Target, the UPF0282 protein Pars_1056 from Pyrobaculum arsenaticum: MEILPVGEESLGVRSMCLYVETRDVRILFDAGVSLAPRRFGLPPHPRELERARSVRGEIVRLAQQADIITVSHYHRDHFTPWYPSVYMATDGETYKKVYGGKKVLMKSPADLNWSQRRRHYGLAKALQEAGAKAVYADGGEWRIGGTVIRASPPLWHGPAGSKTGRVIAFAVSDGEERLVFVPDVEGPVEPEPVAFLEEVKPTVVVVGGPPTYLGWELERALQRLTEIIDIGPHTLVLAHHLLRDLAWREKIEAVLQRAEKRGVRVATYAGLLGRKDELLEAMRRDLYAAEPAAAQPAEEGIDEGD

Starting nanobody: QVQLVESGGALVQPGGSLRLSCAASGFTFSEYSMRWYRQAPGKEREWVAGISSGGSYTSYEDSVKGRFTISRDDARNTVYLQMNSLKPEDTAVYYCAAYTYDSSGSYYDYWGQGTQVTVSS

Predicted starting complex, target first:
């Protein structure tokens, strides 16, 4: 099993896009990238815009090689939009290059809030126009040669009852490795994501970590991360929301210490690539302070529910 | 009183090197990003290099990339500009500036008085 990180906050953008290849199948998880339209009262810096365009280029390239593309939920950093966007680095043709002729495993529209229902409707129409083969994946299983792909039932995006809604996780097994992609569970906080992981017994976990930058209580998320470590994967990838905070390691120090004692490697997407974390959104004030920004095209805030 | 005092400006031959220093006082230096600007005779002041608070991000104007290096020493409240392979086009008054942005996106700045660098044979 080959694992290629594509986009994440440690790579300078909002994303969890991951490319996974087995002997039997090539999967692109959540082909999305976005930038926060405002952070610290500031729009994206030119360096963030350059990074989003670079990551979008890689998403398009890898999507053309992929057999399967996932949509875990209907937040803009988890799928490619059908419209031009500066902050998602798209033109009107990008979605065809990503989804054209592909099998798409996507979350069912059940229990979506108003904005997510609108995004689901738009994406479903765009997938049809692109000639994609979309399937609602919740709780499903697919066998492709020696590779098994499994989708979780809907999981809470953070605390139960949250307005951010629900996501689906994906497990991939090739007989030697078992990877689980668990986006936007914000820790997790609820026990159900851990229960899914305990059932799969993964060797690699990729999880959307807690939003440490919001100043919320972390106790439940830290407990869940400890439980995941105790399952015993060889690698835990802590991704996404926690990487919007320059102080994230300090806020989860107890989890990192337990991982070390248990021999569990903890990494970011940048860490998997042998690179330093580049938390450009969290550094936005520093980018502006060190480097004068030229005028850039503006785009209104579109990342609802992130 | 806030002060930024540049030093190290000199006359050098083309291909030579200089190290500029900027000593800061009267504010919390570690909370500020630092910039170097320069102004040649008859030209507008232009940004040359910047370094973030904490030093994790550096950036350079294209014409000085690979020749100039910005660094900071927070224990000494000092920012440096190491200038190598100097060219006559680098002749200017060099200014140190401190910048910070608040949570609303407003910025605050302080400026030094400058130090003269002349590159001439």
């Amino acid at each position: 099993m080959e694992i290629l990180p594509v986009g994440e906050e440690s790579l300078g953008v909002r994303s969890m896009c991951l490319y996974v290849e087995t002997r039997d199948v090539r999967i692109l998880f959540d082909a999305g990238v976005s930038l926060a339209p405002r952070r610290f009262g500031l729009p994206p810096h030119p360096r963030e815009l350059e990074r989003a365009r670079s990551v979008r280029g890689e998403i398009v390239r890898l999507a053309q090689q992929a057999d399967i593309i996932t949509v875990s939920h209907y937040h803009r950093d988890h799928f490619t939009p059908w419209y031009p966007s500066v902050y998602m680095a798209t033109d009107g043709e990008t979605y065809k290059k990503v989804y054209g002729g592909k099998k798409v495993l996507m979350k069912s529209p059940a229990d979506l809030n108003w904005s997510q229902r609108r995004r689901h409707y738009g994406l479903a129409k765009a997938l049809q126009e692109a000639g994609a083969k979309a399937v609602y994946a919740d709780g499903g299983e697919w066998r492709i040669g020696g590779t098994v792909i499994r989708a979780s039932p809907p999981l809470w995006h953070g605390p139960a009852g949250s307005k951010t809604g629900r996501v689906i996780a994906f497990a991939v097994s090739d007989g030697e490795e078992r990877l689980v992609f668990v986006p936007d569970v914000e820790g997790p906080v609820e026990p159900e994501p851990v229960a899914f992981l305990e059932e799969v017994k993964p060797t690699v976990v990729v999880v959307g970590g807690p939003p440490t930058y919001l100043g919320w209580e972390l106790e439940r998320a830290l407990q869940r991360l400890t439980e995941i470590i105790d399952i015993g994967p060889h690698t835990l990838v802590l991704a996404h929301h926690l990487l919007r905070d320059l102080a994230w390691r300090e806020k989860i120090e107890a989890v990192l210490q337990r991982a070390e004692k248990r021999g569990v490697r903890v990494a970011t997407y940048a860490g998997l690539l042998g690179r330093k974390d580049e938390l450009l959104e969290a550094m936005r004030r520093d980018l502006y302070a060190a480097e004068p920004a030229a005028a850039q095209p503006a785009e209104e805030g579109i990342d609802e529910g992130d | 009183q806030v002060q930024l005092v540049e030093s190290g400006g000199a006359l050098v031959q083309p291909g030579g090197s200089l190290r500029l220093s900027c000593a800061a006082s009267g504010f919390t230096f570690s909370e500020y990003s630092m910039r170097w600007y320069r102004q040649a005779p008859g030209k507008e002041r232009e940004w040359v290099a910047g370094i973030s608070s904490g030093g994790s991000y550096t950036s350079y104007e294209d014409s000085v990339k690979g020749r100039f290096t910005i660094s900071r020493d927070d224990a000494r409240n000092t920012v440096y500009l190491q200038m190598n392979s100097l060219k006559p086009e680098d002749t200017a008054v060099y200014y140190c500036a401190a910048y910070t942005y608040d949570s609303s996106g407003s910025y605050y700045d302080y400026w030094g008085q400058g130090t003269q660098v002349t590159v001439s044979s």

The site centres on target residues M283 to P292, a helix and the loop after it, with F40, L42 and R47 alongside. Binder R35 and W47 hydrogen-bond to the backbone at the helix end, CDR2 meets the target's acidic D286 and E291, and CDR3 reaches across to target F40 and L42.

Numbering is sequential along each chain and follows no antibody scheme. Structures and outcomes alike come from computation, with no assay behind them. Each variant is compared with the reference, the best design so far.

## Variant 1

Problem: Binder S33 rests against target A289 and A290, while S106 has no lasting contact. What does S33A+S106Y do?

Solution: It probably scores below the reference and is dropped. A33 keeps the same neighbours and Y106 finds no partner. Elsewhere, binder S52 loses its packing against target D286, as does Y57 against M283, which may explain the likely decline.

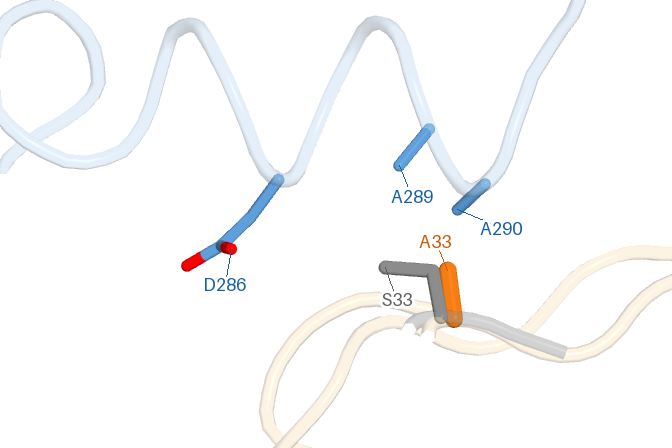
S33A beside target D286, A289 and A290, with the old side chain gray, the new one orange and target residues blue. Here and below, any dashes link polar atoms that lie close in one sampled model; the text follows the consensus of the predictions, so the two can differ.

## Variant 2

Problem: Binder S33 meets both target alanines, T100 grazes A289, and Y107 has no steady partner. How does S33A+T100R+Y107W fare?

Solution: The variant probably falls below the reference, which stays. Its placement on the target is uncertain, so contacts cannot identify a responsible replacement.

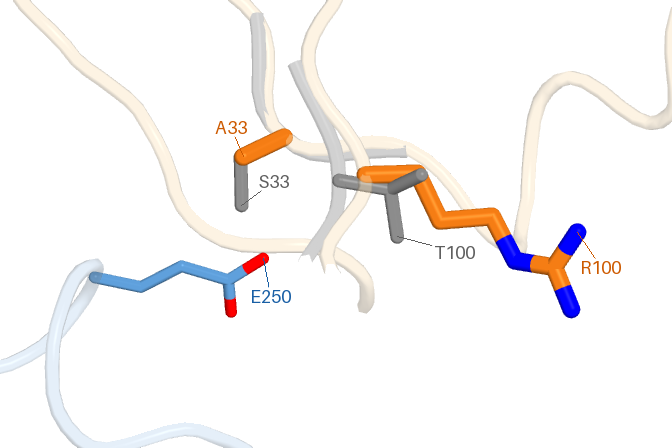
S33A+T100R with target E250, the old binder overlaid on the new pose.

## Variant 3

Problem: Binder S56 lightly touches target M283, T100 grazes A289, and S103 brushes F40, G41 and R285. What follows from S56D+T100L+S103L?

Solution: It scores far below the reference and is discarded. No reliable binding arrangement emerges. An added charge and greasy leucines may suit these edge positions poorly, but their effects cannot be separated.

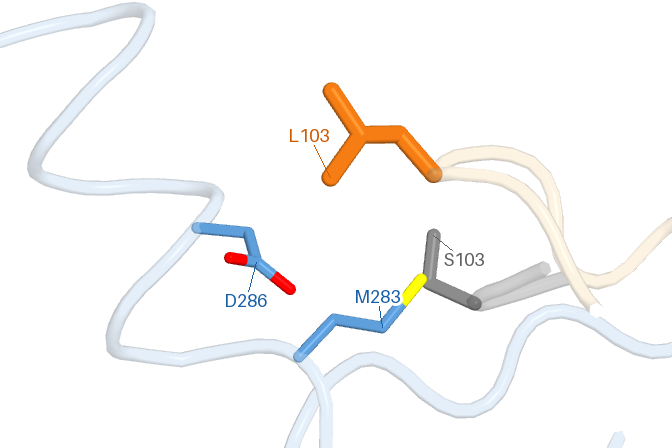
S103L with target M283 and D286, the old binder overlaid on the new pose.

## Variant 4

Problem: Binder G54 has no regular contact, S33 lies against target A289 and A290, and T100 skims A289. Where does S33A+G54Y+T100R land?

Solution: It scores about level, so the reference stands. Y54 reaches the hydrophobic target residues L246 and M283, and binder S53 gains a backbone hydrogen bond to D286. Binder Y57 gains packing on target R47 but loses M283, so gains and losses may cancel.

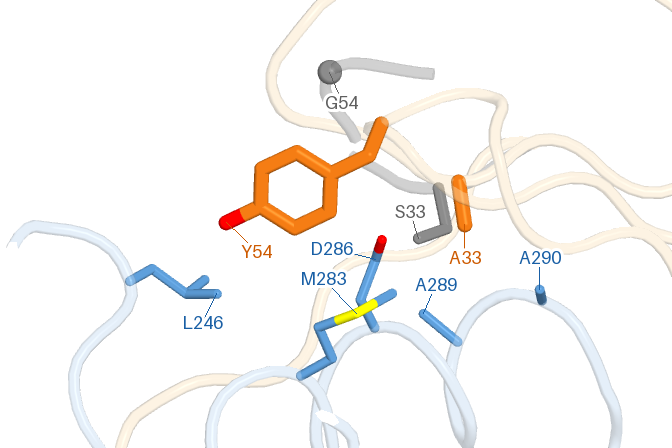
S33A+G54Y with target L246, M283, D286, A289 and A290.

## Variant 5

Problem: Binder S103 only brushes target F40, G41 and R285, while S33 and T100 sit by A289. What does S33A+T100R+S103Y do?

Solution: It scores above the reference and takes its place. Y103 lies against target F40 and R285 and hydrogen-bonds to R285. A33 keeps its neighbours, and R100 has no lasting contact. The tyrosine plausibly helps, since its ring can cover both side chains while offering a polar hydroxyl, though this variant does not isolate it.

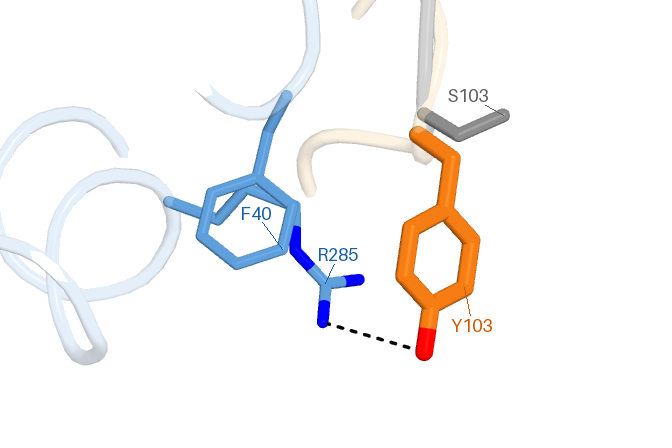
S103Y with target F40 and R285.

## Variant 6

Problem: Binder A33 meets target A289 and A290, R100 has no steady partner, and Y103 engages F40 and R285. How does A33S+R100Y+Y103S compare?

Solution: It lands far below the reference, with no dependable placement, and is dropped. Losing the contacts of Y103 may contribute, but the other replacements could matter too.

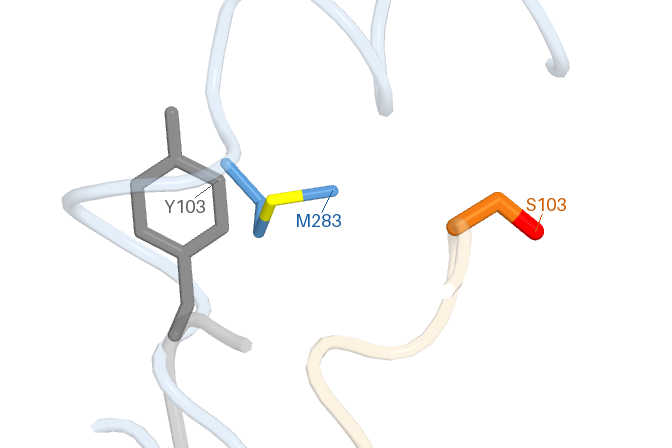
Y103S with target M283, the old binder overlaid on the new pose.

## Variant 7

Problem: Binder S56 grazes target M283, and Y103 lies against F40 and R285. What happens with S56Y+Y103S?

Solution: The pair scores slightly below the reference, which is kept. Y56 presses against target M283 and hydrogen-bonds to D286, while S103 only skims F40, G41 and R285. The new CDR2 contacts may partly repay the loss in CDR3.

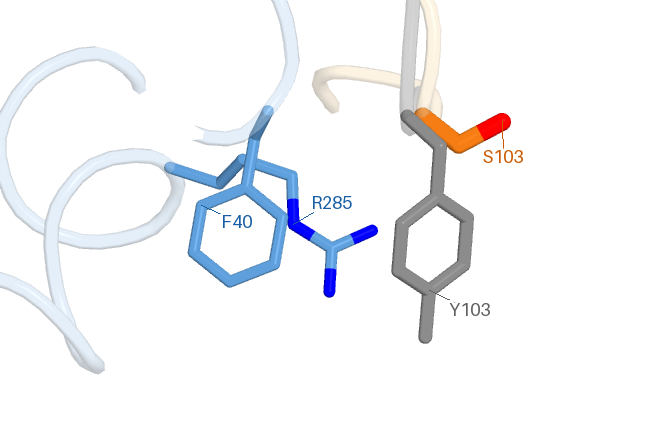
Y103S with target F40 and R285.

## Variant 8

Problem: Binder R35 hydrogen-bonds to the backbone of target Y288 and A289, S52 rests on D286, and Y101 fits against L42, R285, Y288 and A289. What does R35I+S52K+Y101K do?

Solution: It scores far below the reference and is discarded, its position on the target unresolved. Isoleucine cannot supply arginine's side-chain hydrogen bonds, and lysine at 101 would replace a broad ring with a positive charge near target R285. Either could be costly, as could the longer side chain at 52.

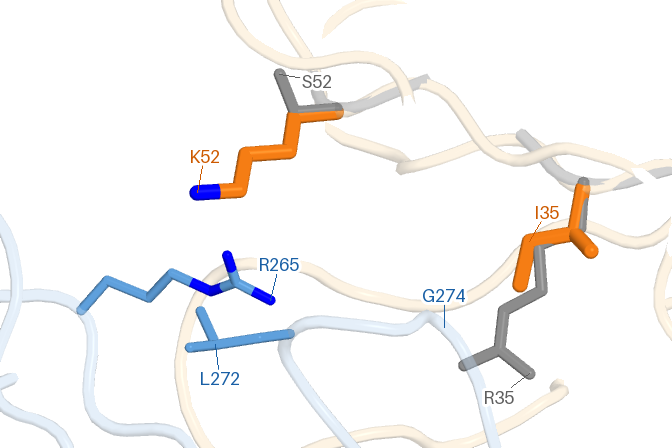
R35I+S52K with target R265, L272 and G274, the old binder overlaid on the new pose.

## Variant 9

Problem: Binder S56 skims target M283, R100 lacks a regular partner, and Y103 meets F40 and R285. Where does S56R+R100Y+Y103S land?

Solution: Far below the reference, which remains. The binder cannot be placed reliably. Variant 6 shares R100Y+Y103S, suggesting that this combination is unfavorable here without showing that either replacement is so costly alone.

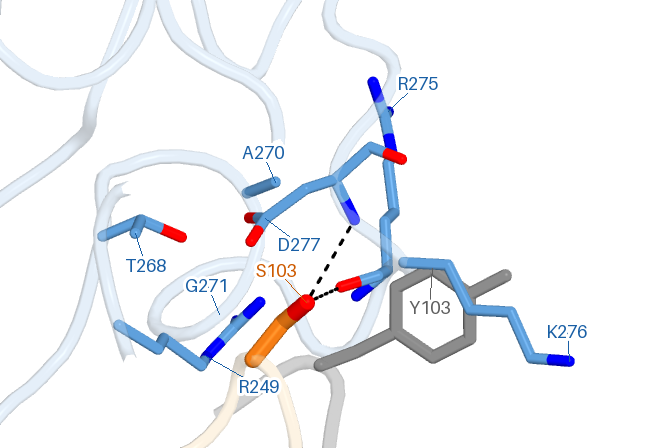
Y103S with target R249, T268, A270, G271, R275, K276 and D277, the old binder overlaid on the new pose.

## Variant 10

Problem: Binder S53 hydrogen-bonds to target D286, Y103 engages F40 and R285, and neither R100 nor Y108 has a lasting contact. How does S53R+R100Y+Y103E+Y108F fare?

Solution: It scores slightly above the reference, and all four replacements carry forward. R53 lies against target D286 and forms a salt bridge with it, although the positive R285 is close. E103 only brushes F40, G41 and R285, and Y100 and F108 find no partner. The salt bridge may offset the lost ring, and glutamate may suit the charge around R285 better than serine does.

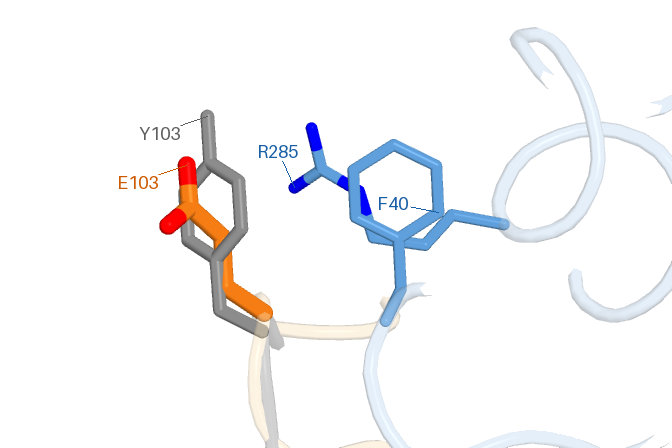
Y103E with target F40 and R285.

## Variant 11

Problem: Binder A33 rests on target A289 and A290, while F108 and the framework residues E61 and K65 have no steady contacts. What does A33G+E61A+K65R+F108Y do?

Solution: Scoring slightly above the reference, it becomes the new one. G33 just grazes target A289, and the other three positions remain without partners. The contacts do not explain the gain.

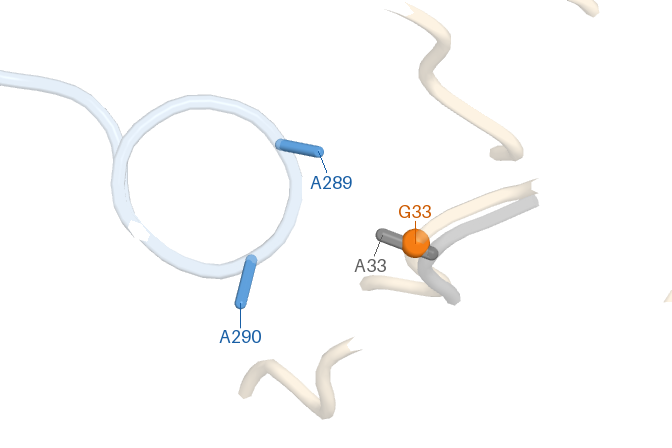
A33G with target A289 and A290.

## Variant 12

Problem: Binder G33 skims target A289, S56 skims M283, and S106 has no regular contact. What follows from G33A+S56T+S106K?

Solution: It scores about level and is not adopted. A33 regains target A289 and A290, and binder Y57 gains a hydrogen bond to target R47. T56 stays marginal and K106 unpaired. The methyl group at 33 appears to matter little here.

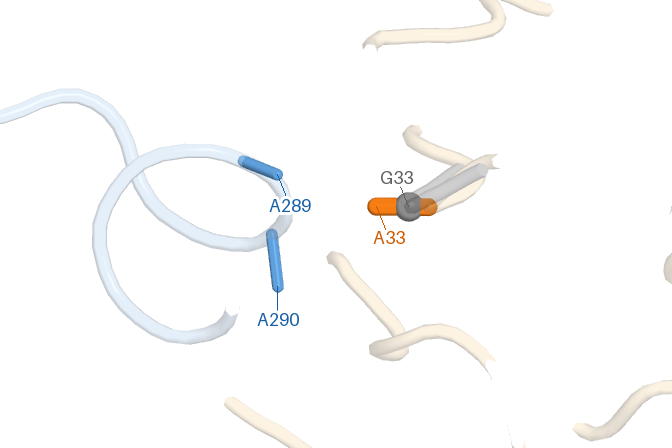
G33A with target A289 and A290.

## Variant 13

Problem: Binder S56 lightly touches target M283, and R65 has no lasting partner. How does S56T+R65K compare?

Solution: It roughly ties with the reference, which stays. Both replacements preserve the chemistry and contacts of their positions, which may explain the tie. Binder Y57 loses its packing on target R47 at no evident cost.

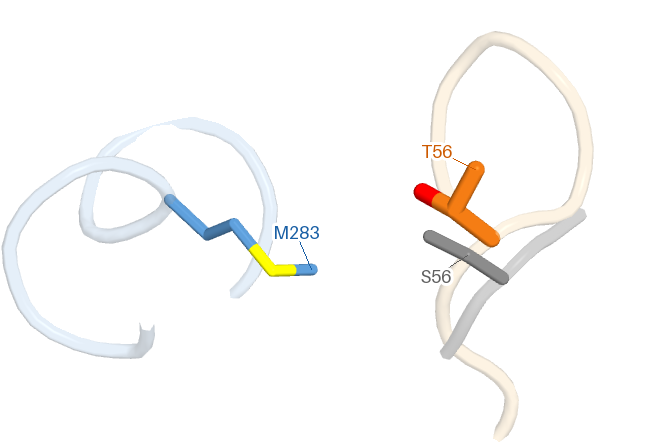
S56T with target M283.

## Variant 14

Problem: With binder S56 grazing target M283 and S106 lacking a partner, what does S56T+S106R do?

Solution: It probably scores below the reference and is set aside. T56 still only grazes M283, and R106 makes no steady contact, so the interface offers no clear reason.

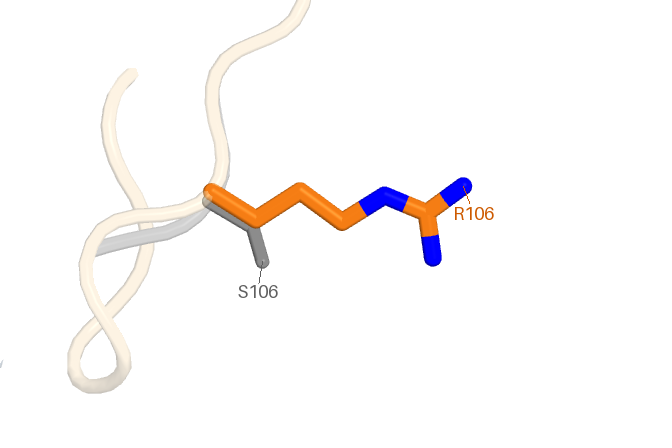
S106R, with no target residue near enough to draw.

## Variant 15

Problem: Binder S56 again sits lightly on target M283, with S106 unpaired. Where does S56T+S106K land?

Solution: About level with the reference, which is retained. Neither new side chain adds a contact. Binder Y57 gains a hydrogen bond to target R47 and E103 settles against R285, but binder R65 nears the like-charged R47 and S59 loses packing on E291. These shifts may balance out.

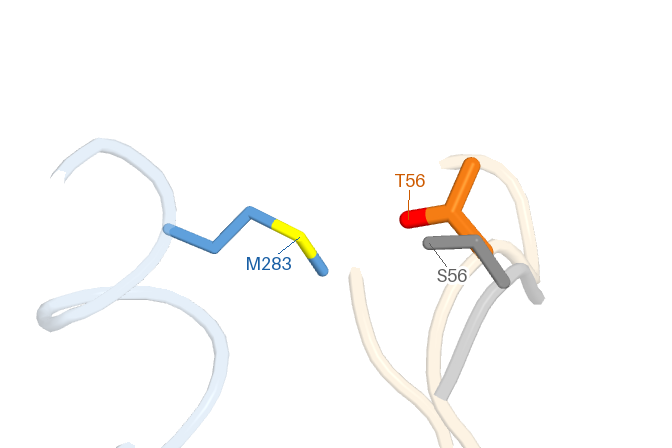
S56T beside target M283.

## The final design

The overall best is variant 11, or S33G+S53R+E61A+K65R+T100Y+S103E relative to the start. It scores far above the starting nanobody, and its interface is predicted with confidence.

Final sequence: QVQLVESGGALVQPGGSLRLSCAASGFTFSEYGMRWYRQAPGKEREWVAGISRGGSYTSYADSVRGRFTISRDDARNTVYLQMNSLKPEDTAVYYCAAYYYDESGSYYDYWGQGTQVTVSS

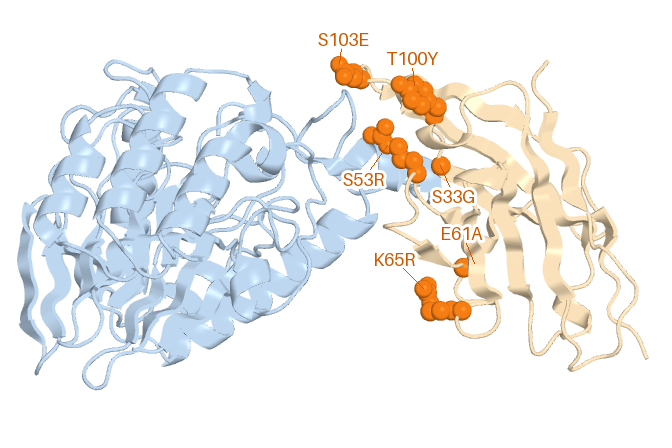
The whole final complex, with the target pale blue, the binder pale orange and side chains that differ from the start as orange spheres.

The predictions favor a binder that grips the end of the target helix. Binder R35 and W47 hydrogen-bond to its backbone, while the rings of Y99 and Y101 cover target A289, with Y101 also reaching L42, R285 and Y288. The hydroxyl-bearing Y57 and S59 bond to target E291, and binder G105 pairs backbone to backbone with F40. Most of these positions are never varied, so their importance is inferred from the modelled structure.

Near target D286, the favored design has a small serine at 52 and a positive arginine at 53. Beside target F40 and R285, position 103 does well as tyrosine, or as glutamate in the company of R53. Position 33 accommodates glycine or alanine, and extra aromatic contacts at 54 or 56 bring no net gain in the combinations tried.

The predictions argue against replacing R35, S52 and Y101 together, pairing Y100 with S103, or combining aspartate at 56 with leucines at 100 and 103. More tentatively, they also disfavor tyrosine or arginine at 106.